# Nanobody contacts on a LexA DNA-binding domain

The helical surface of this Paenibacillus LexA DNA-binding domain protein posed a mixed chemical problem. Aromatic rings, which favor burial, lay beside charged side chains, which need water or a polar partner. A binder had to cover the former while accommodating the latter.

Target sequence: MDNKTLTRRQYEVLEFIKAFISKYGYSPTVREISEHMGYSSASTAFSIVEALVKKGCVRKNRGPRTIHVV

Starting nanobody: QVQLVESGGGLVQTGGSLRLSCAASGRTSSINAMGWFRQAPGKEREFVSSIDFRFDVTFYANSVKGRFTISRDNAKNTVYLQMNSLKAEDTAVYYCAAKVRRSGFGIYEDDYDYWGQGTQVTVSS

Here is the predicted structure of the unmutated complex.
């Protein structure tokens, strides 16, 4: 209900997560997100995924390949 | 340098299908993504679909999701756009584009370095 507006980076990362899951049947890792987006650090990708969790767009558990689109 | 040649456009009735092809030649090993854009008369060119060559993931504009499918062959030099359930609003010149730079997400016109001449798709009732 609340933070449905996404920044450009958040939108792009969400779209990549969706496309990756659609292709492979499992989520991308934070490193794979960073590689596709061209980020110099995986921490940037991690921060964007955490923002998507806070906005209710994805859920995530500890460990790799645990991102689910809500 | 990369050259792109589109084919497969034409006239089709509402509800029909067309398959567009885009053949790349030249320095094709440098291509990181290929995509389709379209421009209707009096409108800006808009994103339709793209495929990323690193992860083989595909992207679609909301207006075409579920109706259009982008794919590429094993040679990685040709992409296809299968267009099903065509509507009048799909009428446009369709352009193939190729991205050789690593930067850019690949859904924006400015992410792409090389462009084809376009192929006309006309959907009539």
């Amino acid at each position: 209900m609340d933070n449905k507006t996404l920044t450009r980076r958040q939108y792009e990362v969400l779209e990549f997560i969706k496309a990756f899951i659609s292709k492979y049947g499992y989520s991308p890792t934070v490193r794979e997100i960073s590689e596709h987006m061209g980020y110099s650090s995986a921490s940037t990708a991690f921060s964007i995924v955490e923002a998507l969790v806070k906005k209710g767009c994805v859920r995530k558990n500890r460990g790799p390949r645990t991102i689910h689109v809500v | 340098q990369v050259q792109l040649v589109e084919s497969g456009g034409g006239l089709v009735q509402t509800g029909g299908s067309l398959r567009l092809s885009c053949a790349a030649s030249g320095r094709t090993s440098s291509i990181n993504a290929m995509g389709w854009f379209r421009q209707a008369p009096g409108k800006e060119r808009e994103f339709v679909s793209s495929i990323d060559f690193r992860f083989d993931v595909t992207f679609y504009a909301n207006s075409v999701k579920g109706r259009f499918t982008i794919s590429r062959d094993n040679a990685k030099n040709t992409v296809y756009l299968q267009m099903n359930s065509l509507k009048a609003e799909d009428t446009a010149v369709y352009y193939c584009a190729a991205k050789v730079r690593r930067s850019g997400f690949g859904i924006y016109e400015d992410d792409y370095d090389y462009w084809g001449q376009g192929t006309q798709v006309t959907v009539s009732s």

Numbering runs sequentially along each chain, with no antibody scheme. All structures were computed, and the effects on binding were estimated from those models rather than measured.

At the start, the binder's CDR2 loop laid Phe55, Val57 and Phe59 across a target patch formed by Phe16, Ala19, Phe20 and His36. In CDR3, Phe105 lay against target Glu12, Glu15, Phe16, His36 and Met37, while Tyr108 rested on target Arg8. Each round altered the running best and was compared with it.

## CDR2 at the aromatic patch

Round 1 introduced F55L+D56S, and predicted binding was much weaker. Binder Phe55 had contacted target Phe16, Phe20, Glu32 and His36, with a backbone hydrogen bond to Tyr24, while binder Asp56 only grazed Lys23 and Tyr24. The variant could not be placed reliably. Losing the ring was the likelier cause, though neither replacement was isolated.

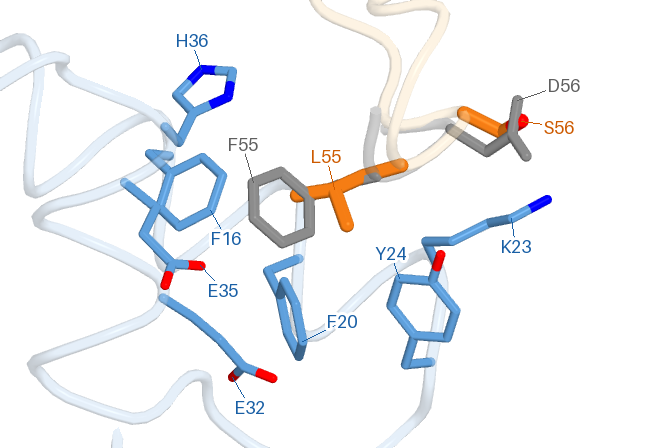
F55L+D56S is shown near target Phe16, Phe20, Lys23 and His36, with old side chains gray, new ones orange and target residues blue. Each close-up shows one of several predicted models, with close polar atoms joined by dashes; a bond that most other predictions lack is treated as absent in the text.

F55L+E109S, in round 2, also gave a far poorer predicted binder. Leu55 kept target Phe16, His36 and the bond to Tyr24 but lost Phe20 and Glu32. Binder Val57 also came away from Phe16 and Phe20, although Asp56 gained a salt bridge to target Lys23. Position 109 had no stable contact in either form, suggesting that leucine covered the patch less well than a broad ring.

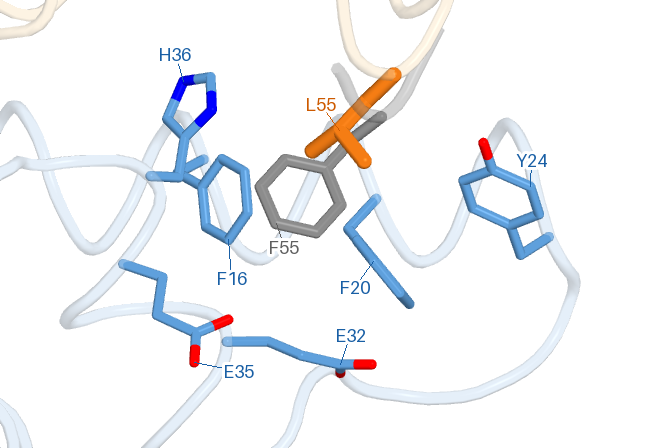
F55L is shown with target Phe16, Phe20, Tyr24, Glu32 and His36.

## The edges near Arg8 and Glu35

With S103R+Y108W in round 3, predicted binding was stronger. Where Tyr108 had touched only target Arg8, tryptophan also reached Tyr11 and hydrogen-bonded to Glu12. Its larger ring and NH donor plausibly suited this mix of flat and acidic groups. Neither residue at 103 made a lasting contact, but the replacements were not separated. Both were carried forward.

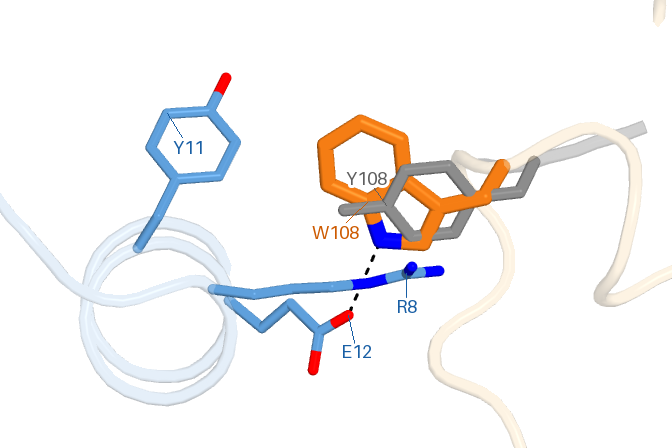
Y108W is shown with target Arg8, Tyr11 and Glu12.

Round 4 added R54I+D111S and produced a better predicted binder. Binder Arg54, initially salt-bridged to target Glu35, by now only brushed it, as did isoleucine. Ser111 gave up the aspartate's marginal contact with target Arg8. Meanwhile, binder Asp110 formed a salt bridge to Arg8, and Trp108 settled against Glu12. The benefit may therefore have been indirect. Both replacements joined the running best.

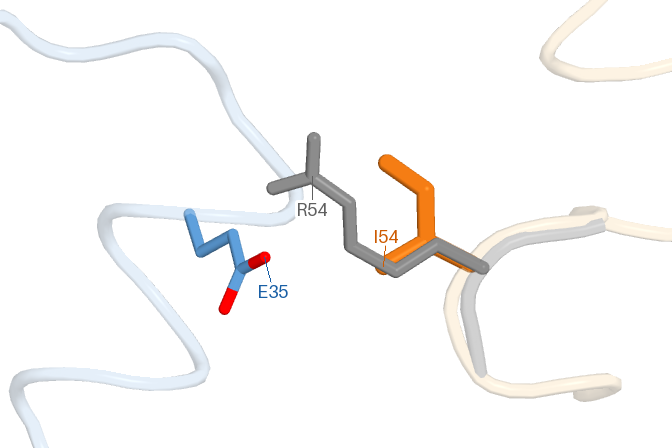
R54I is shown beside target Glu35.

Predicted binding became much weaker with F105W+D110V in round 5. Binder Phe105 had been lying against target Glu12, Glu15, His36 and Met37, and Asp110 had paired with Arg8. No dependable pose emerged. Crowding by tryptophan, loss of the charge pair, or both could have been responsible.

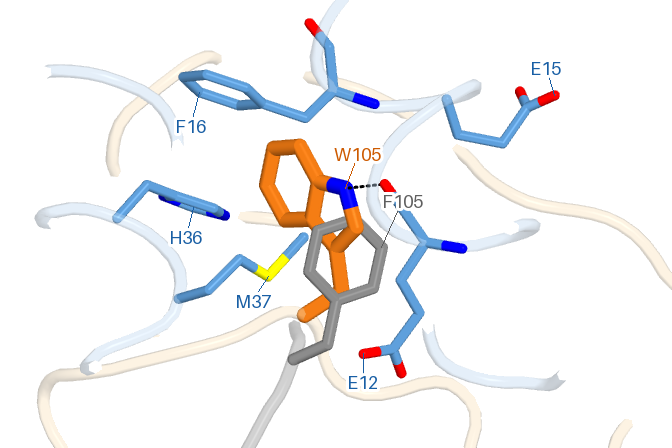
F105W is shown with target Glu12, Glu15, Phe16, His36 and Met37.

## Along the helix from Tyr11 to Tyr24

Round 6 tried V57F+W108Y, a far poorer predicted binder. Phe57 added target Tyr24 to valine's contacts, but neighboring Phe55 lost Phe20 and its backbone bond to Tyr24, and binder Asp52 left His36. Tyr108 retained the packing of tryptophan without its hydrogen bond to Glu12. New bonds from binder Phe55 to Lys23 and Ser111 to Arg8 evidently did not compensate. The added ring may have displaced its neighbor.

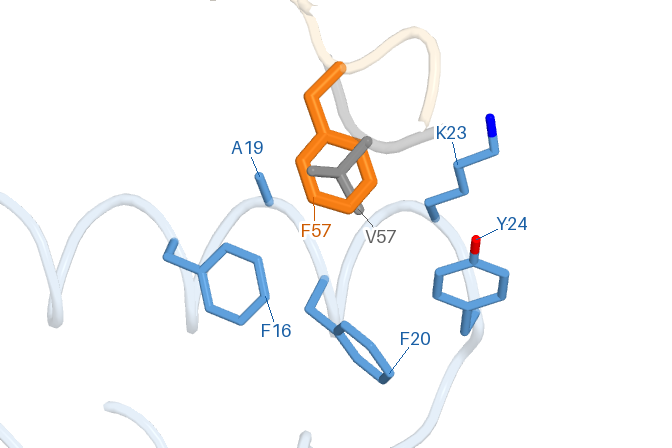
V57F is shown with target Phe16, Ala19, Phe20, Lys23 and Tyr24.

F105G alone, in round 7, made predicted binding stronger. The ring's packing gave way to hydrogen bonds from the Gly105 backbone to target Glu12 and His36. Binder Gly104 bonded backbone to backbone with Met37, and the backbones of Gly106 and Asp56 bonded to Glu12 and Lys23, respectively. Trp108 lost its bond to Glu12. Removing the ring apparently let the loop approach closely enough to offer its backbone to these polar groups. Gly105 was retained.

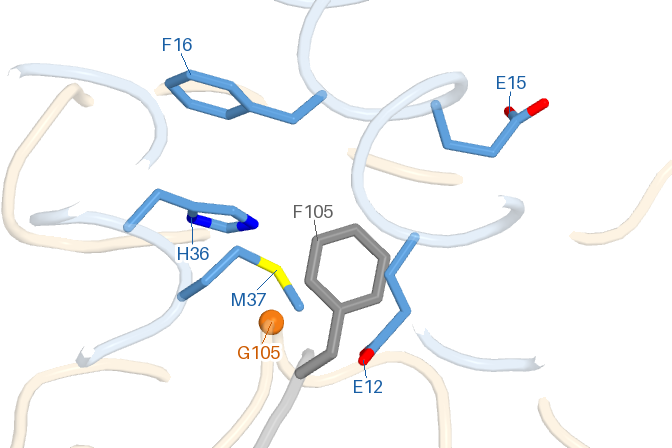
F105G is shown with target Glu12, Glu15, Phe16, His36 and Met37.

For R102K+G105K in round 8, predicted binding was far weaker. Binder Arg102 had hydrogen-bonded to the backbone of target Glu35, whereas lysine only skimmed His36, Met37 and Gly38. Lys105 lay against Glu12, but the backbone bonds from binder positions 56, 105, 106 and 107 disappeared, while Trp108 regained its bond to Glu12. A positive charge beside glutamate seemed a poor exchange for the close-fitting loop.

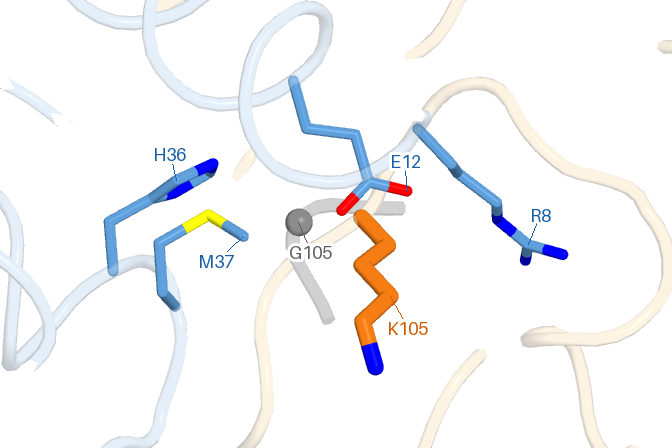
G105K is shown with target Arg8, Glu12, His36 and Met37.

Round 9 made the single replacement F59Y, and predicted binding was weaker. Tyrosine kept target Glu15, Phe16 and Ala19 but traded packing on His36 for a hydrogen bond. Binder Ile54 lost Glu35, Val57 lost Lys23, and Asp56 lost its backbone bond to Lys23. Accommodating the hydroxyl probably nudged CDR2 out of position.

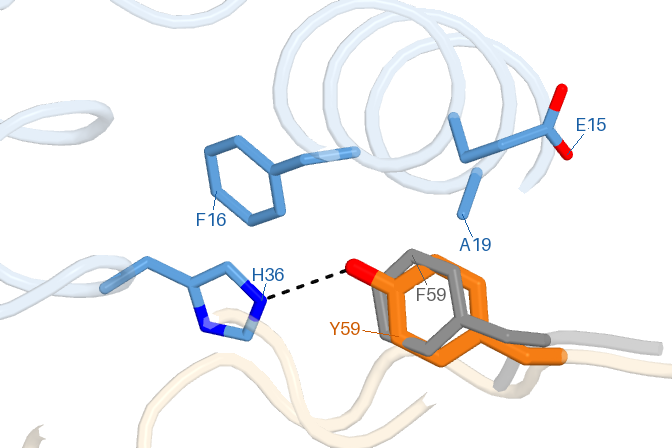
F59Y is shown with target Glu15, Phe16, Ala19 and His36.

## Both loops around Glu35 and His36

F55R+I107S yielded a much poorer predicted binder in round 10. It removed the Phe55 ring from the aromatic patch and the Ile107 side chain from target Tyr11, Glu12 and Glu15. The model gave no trustworthy placement. Putting polar groups at both packing positions could explain this, though their shares were unknown.

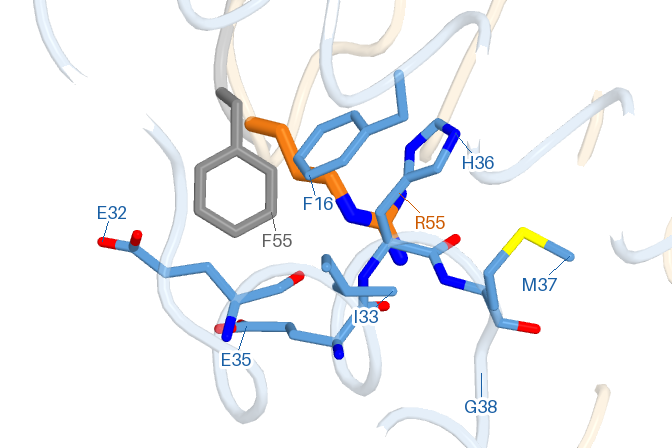
F55R is overlaid on the earlier design's pose near target Phe16, Glu32, Glu35 and His36.

R102T left predicted binding essentially unchanged in round 11. Threonine made no persistent contact, so the bond to the target's Glu35 backbone was lost, as was binder Trp108's contact with Tyr11. Arginine's bond thus appeared dispensable, but the running best kept Arg102.

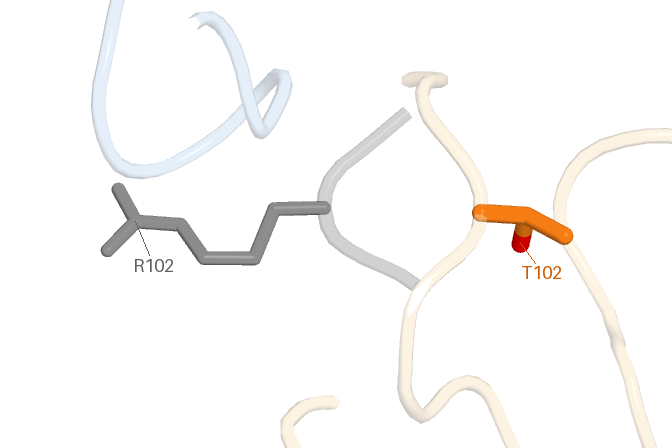
R102T is shown with the old binder overlaid on the new pose and no target residue near enough to draw.

In round 12, D56E+V57W made predicted binding much weaker. Binder Asp56 had held target Lys23 through a salt bridge and a backbone bond, while the longer glutamate hardly reached it. Trp57 left Ala19 and Lys23 and contacted Phe16, Phe20, Tyr24 and His36. Binder Phe55 lost Phe16, and Asp52 lost its bond to His36. As in round 6, a ring at 57 seemed to compete with Phe55.

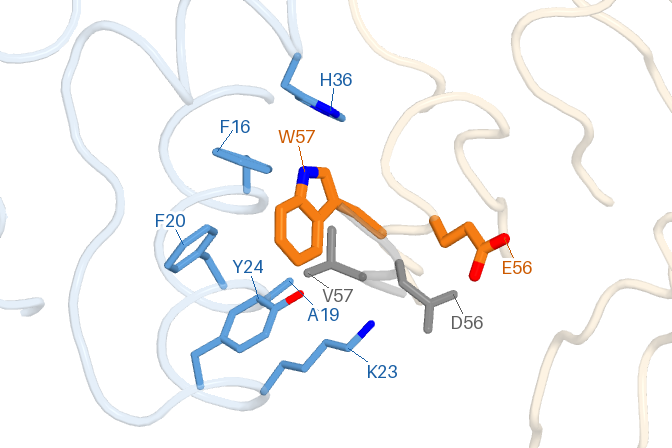
D56E+V57W is shown with target Phe16, Ala19, Phe20, Lys23, Tyr24 and His36.

Round 13 combined F55K+R103L and gave a far poorer predicted binder. Its position on the target was unresolved. Since binder Arg103 had only grazed Met37, the more plausible cause was the exchange of Phe55 for a flexible, charged chain over target Phe16 and Phe20.

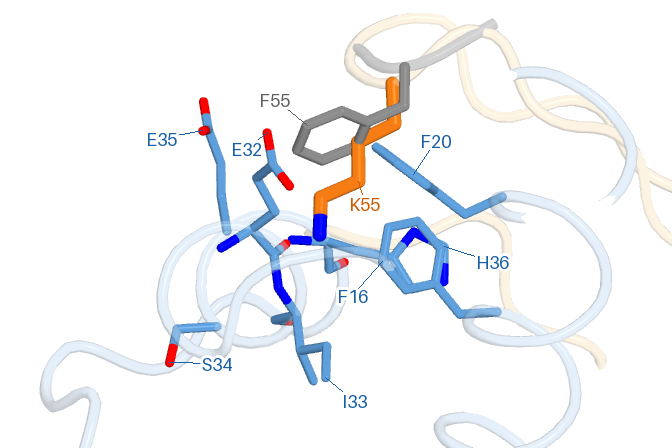
F55K is overlaid on the earlier design's pose near target Phe16, Phe20, Glu32 and His36.

Predicted binding was much weaker for G105Q+I107Q in round 14. The pose shifted and both glutamines left target Glu12, with Gln105 just reaching Met37 and Ser40, and Gln107 only Ser40. Binder Gly106 lost its bond to Glu12 too, and CDR2 contacts with Lys23 and Glu35 loosened. Long polar side chains apparently could not preserve the loop's fit.

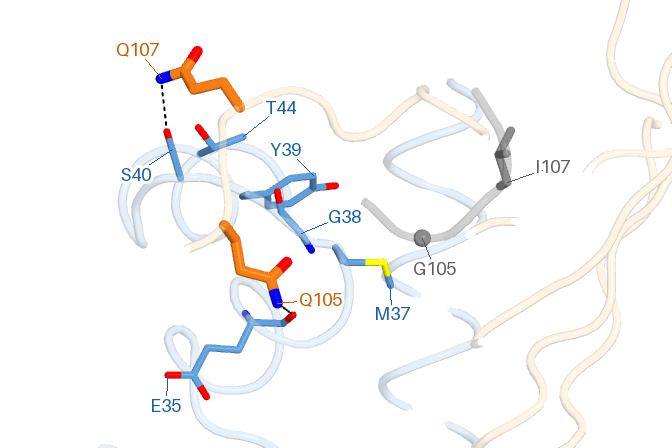
G105Q+I107Q is shown near target Met37, Gly38 and Ser40, with the old binder overlaid on the new pose.

V57T+R102K, in round 15, was a much poorer predicted binder. No reliable complex was obtained. Threonine introduced a hydroxyl where binder Val57 had met target Phe16, Ala19 and Lys23, which may have been costly to bury. Although position 102 had tolerated threonine, lysine there was never tested alone and could have contributed.

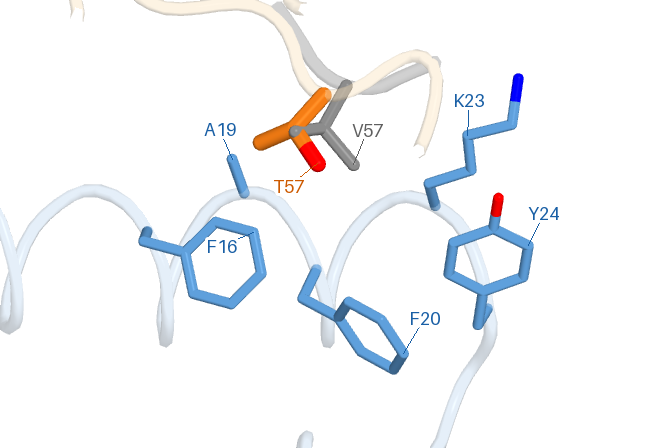
V57T is overlaid on the earlier design's pose near target Phe16, Ala19, Phe20 and Lys23.

Round 16 paired I54H+F55K, and predicted binding was far weaker. Binder Ile54 had rested on target Glu35, next to the broad footprint of Phe55. The variant's pose was uncertain, so histidine's effect could not be read, but the result matched the other designs lacking that ring.

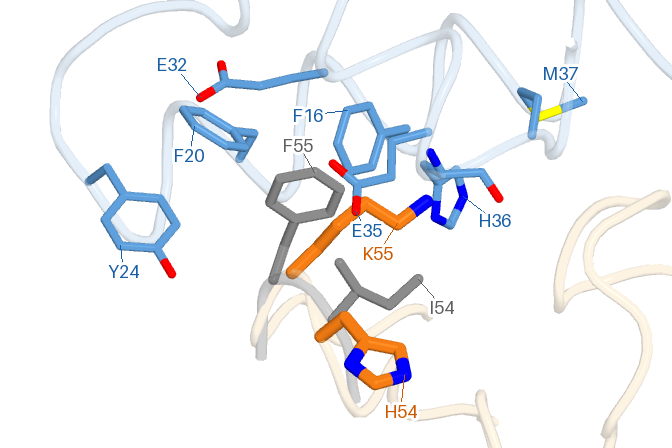
I54H+F55K is overlaid on the earlier design's pose near target Phe16, Phe20, Glu35 and His36.

With D56L+G105N in round 17, predicted binding stayed about level. Leu56 gave up both the salt bridge and the backbone bond to target Lys23. Asn105 hydrogen-bonded to Glu12 and His36, and binder Arg103 engaged Glu35, Met37 and Gly38, while bonds from Asp52, Gly104 and Gly106 disappeared. A short amide seemed able to serve the same partners as glycine's backbone, though gains and losses may have cancelled. Neither replacement was kept.

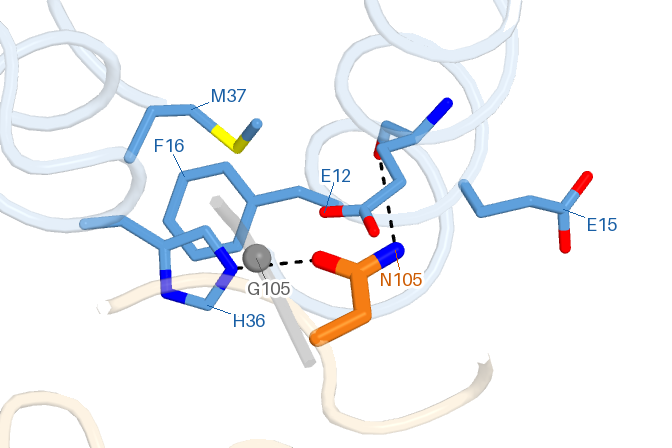
G105N is shown with target Glu12, Glu15, Phe16, His36 and Met37.

## What this surface wants

The best design came from round 7 and carried R54I+S103R+F105G+Y108W+D111S. It was a far better predicted binder than the starting nanobody, with a confidently modelled interface.

Final nanobody: QVQLVESGGGLVQTGGSLRLSCAASGRTSSINAMGWFRQAPGKEREFVSSIDFIFDVTFYANSVKGRFTISRDNAKNTVYLQMNSLKAEDTAVYYCAAKVRRRGGGIWEDSYDYWGQGTQVTVSS

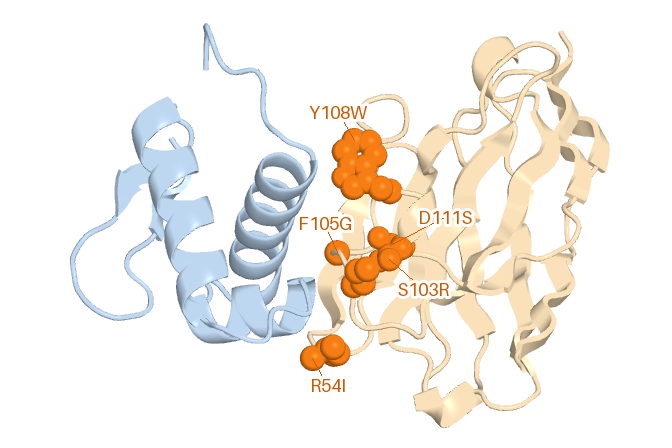
The final complex is shown with the target pale blue, the binder pale orange and side chains that differ from the start as orange spheres.

In CDR2, the predictions favored phenylalanine at binder positions 55 and 59, with a compact, nonpolar valine at 57, covering target Phe16, Ala19, Phe20 and His36. Binder Asp52 and Asp56 supplied polar partners for His36 and Lys23, although the Lys23 salt bridge did not appear essential.

In CDR3, they favored glycine at 105, or possibly asparagine, allowing hydrogen bonds to target Glu12 and His36. Beside it, the preferred design had nonpolar Ile107 against Tyr11, the broad Trp108 ring across Arg8, Tyr11 and Glu12, and acidic Asp110 paired with Arg8. Arg102 was replaceable by threonine.

The predictions argued against losing the ring at 55, adding bulk or polarity at 57, adding a hydroxyl at 59, and placing large side chains at 105 or polar ones at 107. Of these, only F59Y and the removal of Phe105 were tested alone, so the other warnings rested on paired replacements.